How does a small protein grip a surface where oily side chains lie right beside charged ones? Covering the oily groups is favorable, but covering a charge is costly unless a polar partner replaces the water it loses. A site on a bacterial DUF4387 domain-containing protein poses this problem for a 68-residue minibinder. All structures and outcomes here are computed predictions, and none is an experimental measurement.

Target sequence: MMEYNLRDICSVIRSKNSGPYELTFDVIFKDFDMYNKVKAARAINEKAFAELFNIPMSDIMALVYFDPAKAVKITIIRPIPSGALGETDVYGAQQHSPLMGYTFNM

Starting binder: MTEAKRRVIEFLRANGTKNPEALRRLEAIFENGGTQEEFVLTAIEVILDSDIPEEDLPEEVYEVFGAR

Computed backbone of the complex, before any changes:
Amino acid sequence: MMEYNLRDICSVIRSKNSGPYELTFDVIFKDFDMYNKVKAARAINEKAFAELFNIPMSDIMALVYFDPAKAVKITIIRPIPSGALGETDVYGAQQHSPLMGYTFNM
Amino acid sequence: MTEAKRRVIEFLRANGTKNPEALRRLEAIFENGGTQEEFVLTAIEVILDSDIPEEDLPEEVYEVFGAR
Repeated sequence: MMEYNLRDICSVIRSKNSGPYELTFDVIFKDFDMYNKVKAARAINEKAFAELFNIPMSDIMALVYFDPAKAVKITIIRPIPSGALGETDVYGAQQHSPLMGYTFNM
Repeated sequence: MTEAKRRVIEFLRANGTKNPEALRRLEAIFENGGTQEEFVLTAIEVILDSDIPEEDLPEEVYEVFGAR
């Protein structure tokens, strides 16, 4: 069992608004071997994501492993920003920060 | 691989895209002889942004991405 840092094994970690109340995260792995191990272990999963983002699991609308792209796509109900109530879509593009520090063992 | 990449672009054009700027970048990478990595990551961006389901992807996507 080894500890992995998600940032080190992914080529892309990004977020974007996918609608007025939806936020989508794309996590794209550097290679298929690592992607397949992460998928088999479900190292990215609803419980871990909810804890990392400090949201209830019920806010996670979808979490899908997309094999051809070596990617995990996570869609959540968009949280209301505490520091910029109703005013900033920039949070959609910068909301992936907690994923940059995600570590796990497998 | 060049022919498979052309078929990927043709598929994405025919499917339609929600990110036409990324598709134009993909076409430019292909025409200018960009790297495999540049092509693949840009094609992934088009596919994910357009919400194309995995079952609709042609075999050439899998070939170019090294997925099979």

The target's strands present Arg14, Lys16, Asp26 and Lys73 alongside hydrophobic Ile28, Phe66 and Ala71, with helical Phe32, Asp67, Pro68 and Ala69 nearby. The binder meets them with helix 3, helix 4 and adjoining loops. Each round makes swaps in the template, the best design so far, and is judged against it.

## Round 1: position 48

Q: What does Leu48Met do in the binder's helix 3?

A: It is predicted to diminish binding. Leu48 rests against target Asp26 and Phe66, and its backbone hydrogen-bonds to target Lys73. The longer, unbranched methionine touches Phe66 and Lys73 but gives up Asp26 and that bond. Binder Asp51 also loses its salt bridge to Lys73, so weaker polar anchoring may be the cost.

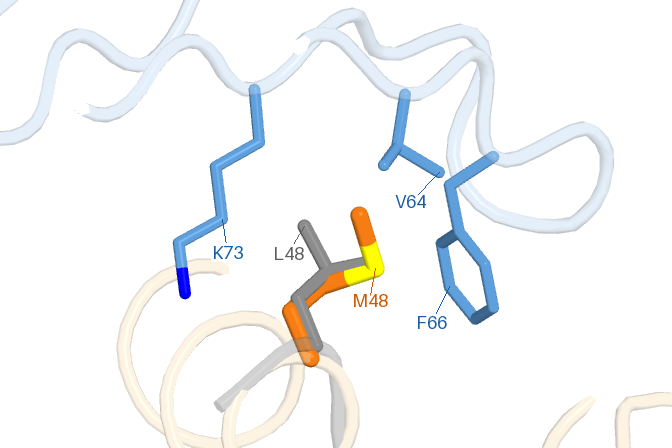
Leu48Met near target Val64, Phe66 and Lys73, with the old binder overlaid on the new pose, the old side chain gray, the new one orange and target residues blue. Each close-up shows one of several predicted models, with close polar atoms joined by dashes; a bond that most other predictions lack is treated as absent in the text.

## Round 2: position 65

Q: How does Phe65Leu fare in helix 4?

A: The swap is predicted to boost binding and enters the template. Both side chains lie against target Pro68, while binder Leu48 gains contact with target Ile28. Perhaps the smaller leucine lets the binder settle more snugly.

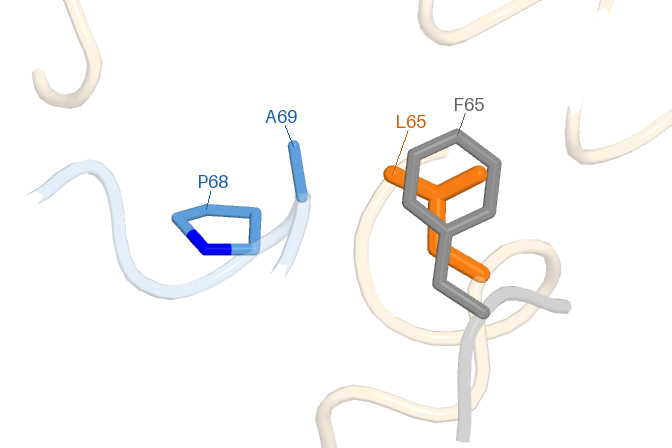
Phe65Leu beside target Pro68 and Ala69.

## Round 3: position 48

Q: What happens to Leu48Met with binder Leu65 in place?

A: Predicted binding diminishes sharply. Met48 gives up target Ile28, reaches target Ala69, Ala71 and Lys73, and adds a backbone hydrogen bond to target Lys16. Binder Asp51 again loses its bridge to Lys73. These mixed changes do not readily explain so large a drop.

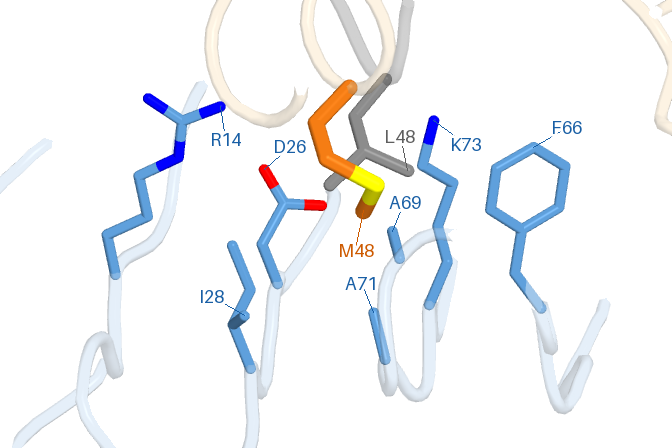
Leu48Met among target Arg14, Asp26, Ile28, Phe66, Ala69, Ala71 and Lys73.

## Round 4: position 44

Q: What follows from Ile44Trp in helix 3?

A: Binding is predicted to diminish greatly. Ile44 sits against the small target Ala69, whereas the tryptophan design cannot be placed reliably on the target. The double ring may be too bulky, though there are no trustworthy contacts to check.

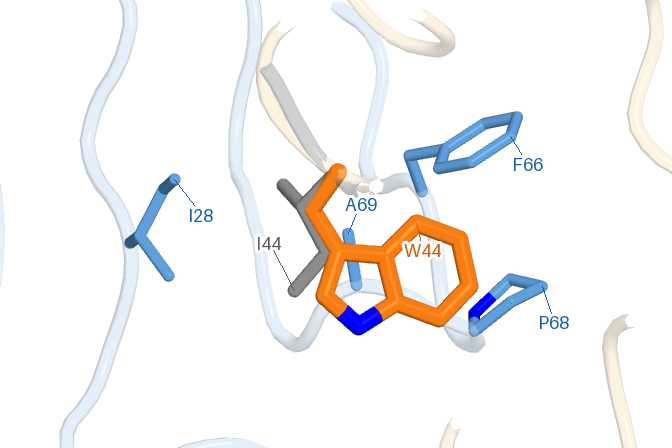
Ile44Trp near target Ile28, Phe66, Pro68 and Ala69.

## Round 5: positions 48 and 54

Q: What about Leu48Asp together with the loop swap Glu54Gly?

A: The pair greatly diminishes predicted binding, and the binder's placement becomes uncertain. Aspartate puts a negative charge where leucine meets target Asp26, Ile28 and Phe66. Glycine removes a side chain that covers target Phe66 and Pro68. Either could be responsible.

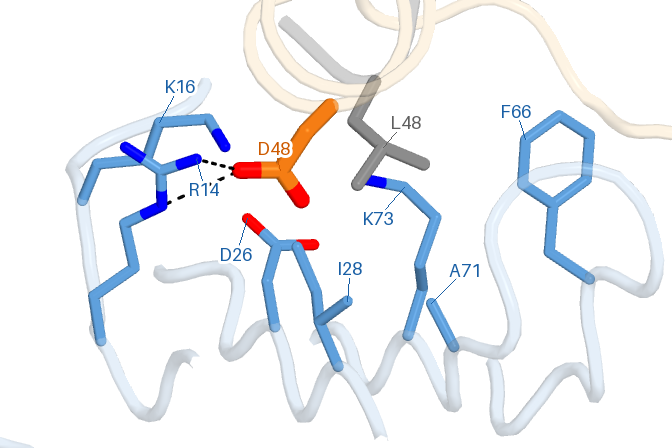
Leu48Asp with target Arg14, Lys16, Asp26, Ile28, Phe66, Ala71 and Lys73.

## Round 6: positions 8, 25 and 54

Q: How do Val8Leu in helix 1, Arg25Gln in helix 2 and Glu54Gln fare together?

A: They are predicted to diminish binding. Binder positions 8 and 25 have no lasting target contact before or after. Neutral Gln54 removes a negative charge near target Asp67 and hydrogen-bonds to the backbone of target Tyr65 and Asp67. However, the binder repositions, and its Leu48 loses target Asp26, Ile28 and the bond to Lys73. No single swap can be blamed.

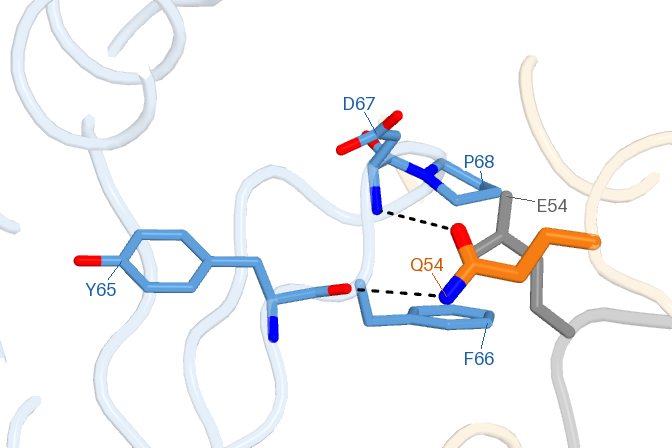
Glu54Gln beside target Tyr65, Phe66, Asp67 and Pro68.

## Round 7: positions 48 and 67

Q: What if Leu48Met comes with Ala67Gly in the binder's tail?

A: Predicted binding is essentially unchanged, and the template stays. Met48 lies against target Asp26, Ala69 and Ala71, while Gly67 only grazes target Phe32 and Asp67. Binder Val61 gains target Pro68, and binder Glu54 bonds to the Asp67 backbone. Only the glycine differs from round 3, so it appears to offset methionine's cost, even with binder Asp51's salt bridge still missing.

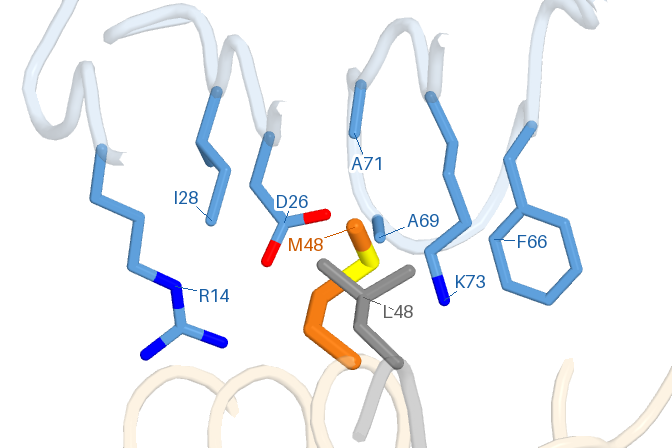
Leu48Met with target Arg14, Asp26, Ile28, Phe66, Ala69, Ala71 and Lys73.

## Round 8: positions 44, 45 and 66

Q: What do Ile44Leu and Glu45Trp in helix 3 do alongside Gly66Gln in the tail?

A: Together they are predicted to diminish binding severely. Leu44 adds target Pro68 to its Ala69 contact, and Trp45 leans on target Val12 and Arg14, but Gln66 makes no lasting contact. Binder Leu48 loses target Asp26 and Ile28, suggesting that gains at the edge disturb the center.

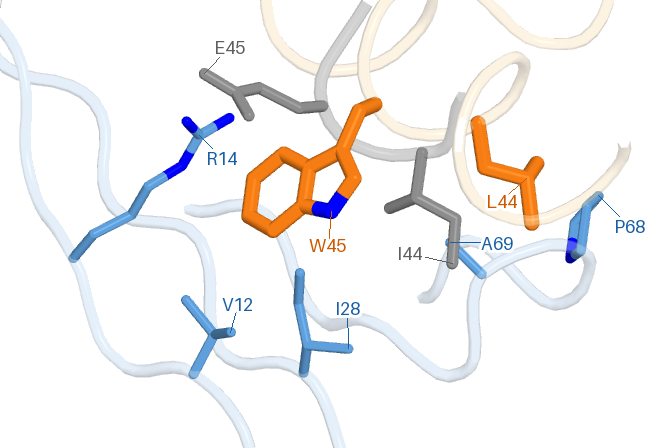
Ile44Leu and Glu45Trp near target Val12, Arg14, Ile28, Pro68 and Ala69.

## Round 9: positions 54 and 57

Q: How does the loop after helix 3 take Glu54Leu and Leu57Tyr?

A: Predicted binding diminishes steeply. Both positions still cover target Phe66 and Pro68, and the repulsion from target Asp67 is gone. Yet binder Leu48 loses Phe66, and binder Asp51 loses target Lys73. The reshaped loop may fit less well beside helix 3.

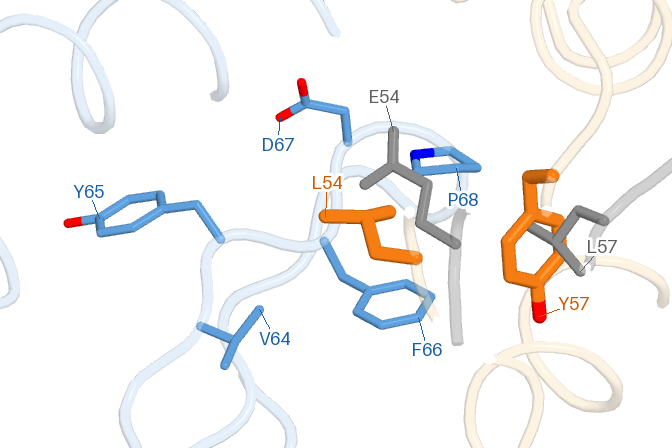
Glu54Leu and Leu57Tyr with target Val64, Tyr65, Phe66, Asp67 and Pro68.

## Round 10: positions 54 and 67

Q: What comes of pairing Glu54Gln with Ala67Gly?

A: The pair is predicted to boost binding, and both swaps join the template. Gln54 keeps target Phe66 and bonds to the backbone of target Tyr65 and Asp67. Its amide can donate hydrogen bonds and carries no repelling charge. Gly67 lets go of target Phe32 and Pro68.

The binder moves, its Glu37 forming a salt bridge with target Arg14 as its Leu48 leaves target Asp26, Ile28 and Lys73. Round 6 shows similar changes with the opposite result, so the accompanying swaps evidently matter.

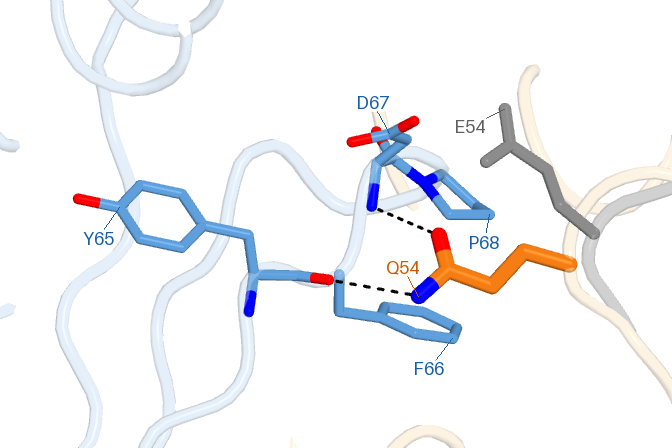
Glu54Gln near target Tyr65, Phe66, Asp67 and Pro68, with the old binder overlaid on the new pose.

## Round 11: positions 48, 62 and 68

Q: What is the effect of Leu48Pro, Tyr62His in helix 4 and Arg68Lys at the binder's end?

A: A large drop in binding is predicted. Pro48 keeps target Phe66 but loses target Val64. His62 retains only target Pro68, where tyrosine also reaches target Phe32 and Asp67, and Lys68 lets go of Phe32. All three cover less surface, and proline may also strain helix 3.

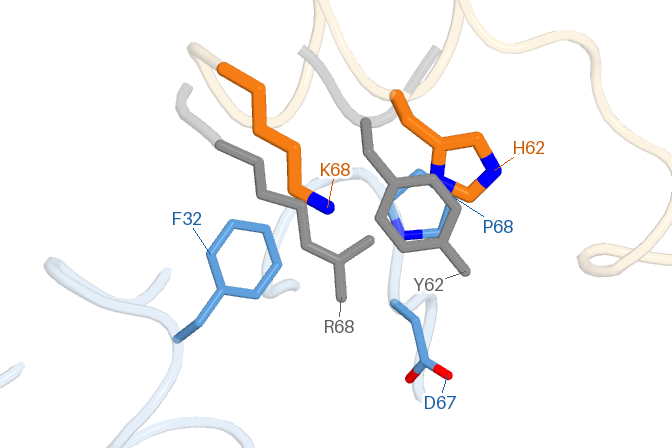
Tyr62His and Arg68Lys beside target Phe32, Asp67 and Pro68.

## Round 12: positions 47, 48 and 50

Q: How do Ile47Leu, Leu48Met and Ser50Gly act around the end of helix 3?

A: They boost predicted binding, and all three enter the template. Leu47 keeps target Phe66 as the binder reseats. Met48 lies against target Asp26, Ala69, Ala71 and Lys73, its backbone bonding to target Lys16 and Lys73. Gly50 adds a backbone bond to Lys73, where serine has no lasting contact.

Binder Asp49 gains salt bridges to target Arg14 and Lys16, despite nearby Asp26, while binder Glu37 releases Arg14. Glycine's flexibility may help this arrangement form, but the credit belongs to the group.

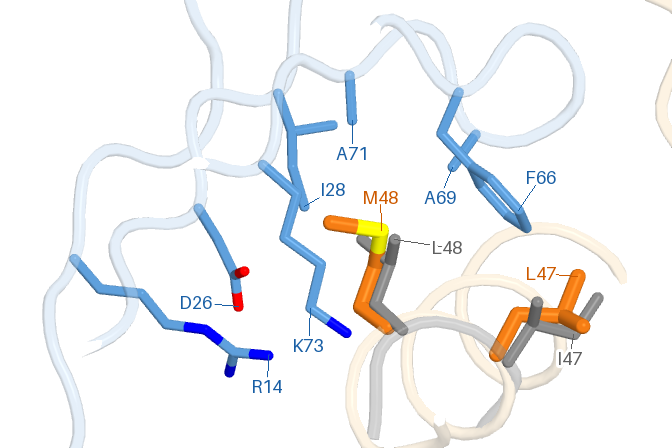
Leu48Met and Ile47Leu among target Arg14, Asp26, Ile28, Phe66, Ala69, Ala71 and Lys73, with the old binder overlaid on the new pose.

## Round 13: positions 50, 57 and 67

Q: What do the loop swaps Gly50Ala, Leu57Met and Gly67Ala bring?

A: They are predicted to diminish binding greatly. Met57 covers target Phe66 and Pro68 as leucine does, and Ala67 rests on target Phe32. Ala50, however, loses the backbone bond to target Lys73, and binder Val61 leaves Pro68. This fits a preference for the glycines, without isolating either.

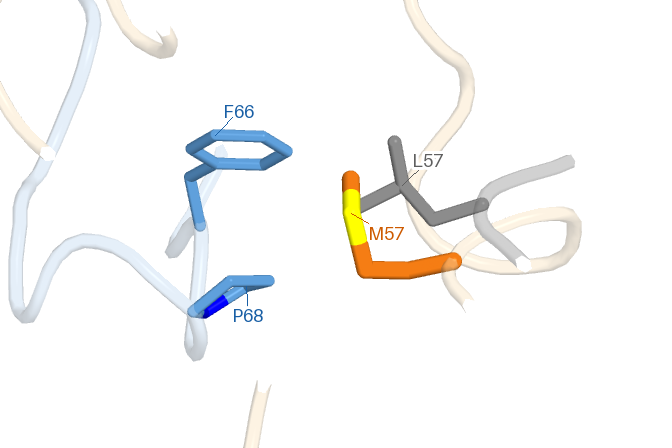
Leu57Met against target Phe66 and Pro68.

## Round 14: position 47

Q: Where does Leu47Phe lead on its own?

A: Predicted binding diminishes. Phenylalanine still meets target Phe66, but the binder changes position, and its Met48 loses target Asp26, Ala69 and the bond to Lys16. The larger ring probably levers helix 3 out of its seat.

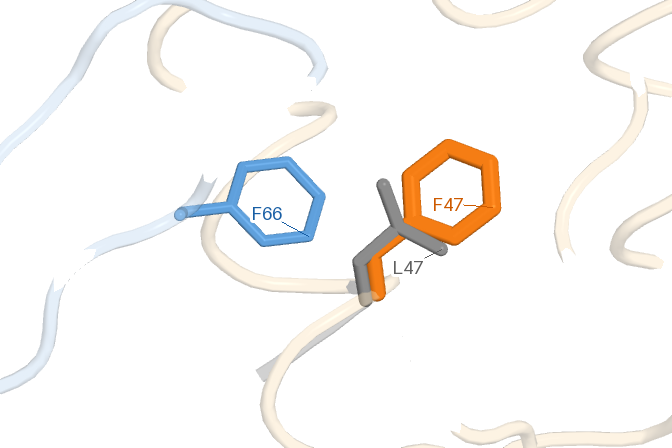
Leu47Phe beside target Phe66, with the old binder overlaid on the new pose.

## Round 15: positions 54, 66 and 67

Q: How does Gln54Asn fare with Gly66Ile and Gly67Ile in the tail?

A: The trio is predicted to diminish binding sharply. Asn54 keeps the backbone bonds and adds a hydrogen bond to target Asp67. Ile66 covers target Phe32, Asp67 and Pro68, while Ile67 finds no lasting partner. Across the interface, binder Met48 loses its bond to target Lys16 and binder Asp49 loses target Arg14, which may outweigh those gains.

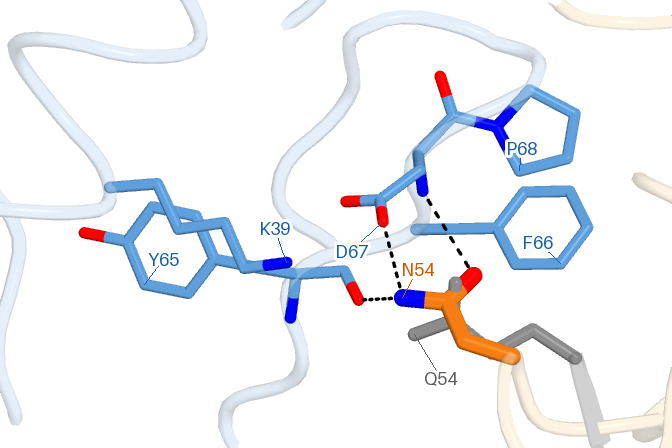
Gln54Asn with target Lys39, Tyr65, Phe66, Asp67 and Pro68.

## Round 16: positions 18, 48 and 62

Q: What results from the loop swap Lys18Ser with Met48Trp and Tyr62Thr?

A: Binding is expected to diminish greatly. The binder's new Ser18 drops a faint contact with target Ser18, and Thr62 keeps target Pro68. Trp48 meets target Val64, Phe66 and Lys73, without methionine's backbone bonds. The binder moves, and its Asp49 loses both salt bridges, plausibly because tryptophan cannot fit where methionine lies.

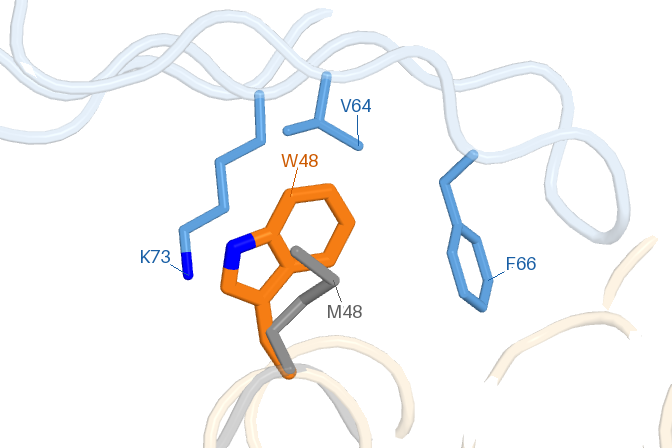
Met48Trp near target Val64, Phe66 and Lys73, with the old binder overlaid on the new pose.

## Round 17: positions 44, 47 and 67

Q: What do Ile44Phe, Leu47Val and Gly67Asn do together?

A: They greatly diminish predicted binding. Phe44 leaves target Ala69 for target Phe66, Ala71 and Lys73, while Val47 keeps Phe66 and Asn67 holds no lasting contact. The binder slides, and its Met48 loses target Lys16, Asp26 and Ala69. The aromatic ring may be competing for methionine's space.

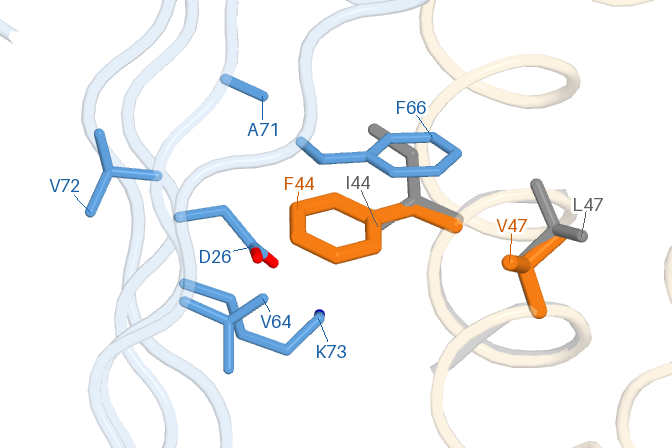
Ile44Phe and Leu47Val with target Asp26, Val64, Phe66, Ala71, Val72 and Lys73, the old binder overlaid on the new pose.

## What the target wants

The best design is the template from round 12, carrying Ile47Leu, Leu48Met, Ser50Gly, Glu54Gln, Phe65Leu and Ala67Gly. Its modelled interface is confident, and its predicted binding is far stronger than the starting binder's.

Final binder: MTEAKRRVIEFLRANGTKNPEALRRLEAIFENGGTQEEFVLTAIEVLMDGDIPQEDLPEEVYEVLGGR

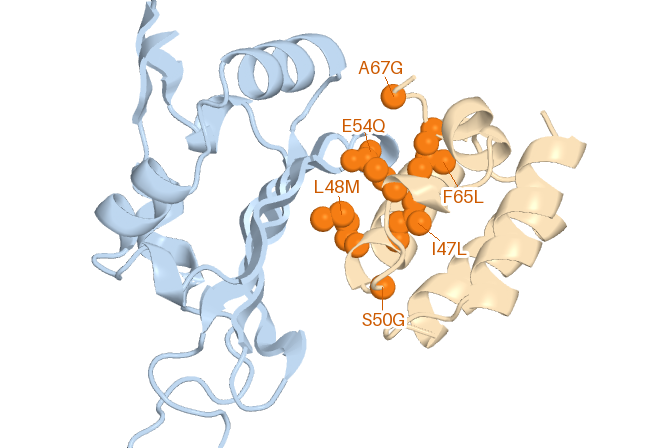
The final complex, with the target pale blue, the binder pale orange and side chains that differ from the start as orange spheres.

The predictions favor moderately sized aliphatic side chains on helix 3: binder Ile44 against target Ala69, Leu47 against target Phe66, and Met48 across target Asp26, Ala69 and Ala71. Methionine is favored only in context, arriving with Leu47 and Gly50 once Gln54 and Gly67 are present. Binder Leu57, Val61, Tyr62 and Leu65 supply hydrophobic cover around target Pro68.

For polar partners, the predictions favor acidic binder Asp49 facing target Arg14 and Lys16, with the backbone at binder positions 48 and 50 free to bond to the target's lysines. They also favor neutral Gln54 beside target Asp67, paired with a small Gly67 in the binder's tail.

They disfavor aromatic bulk at binder positions 44, 47 and 48. Combinations that put aspartate or proline at 48, or enlarge the tail glycines, also fare poorly. Above all, they disfavor extra contacts gained at the cost of unseating the end of helix 3.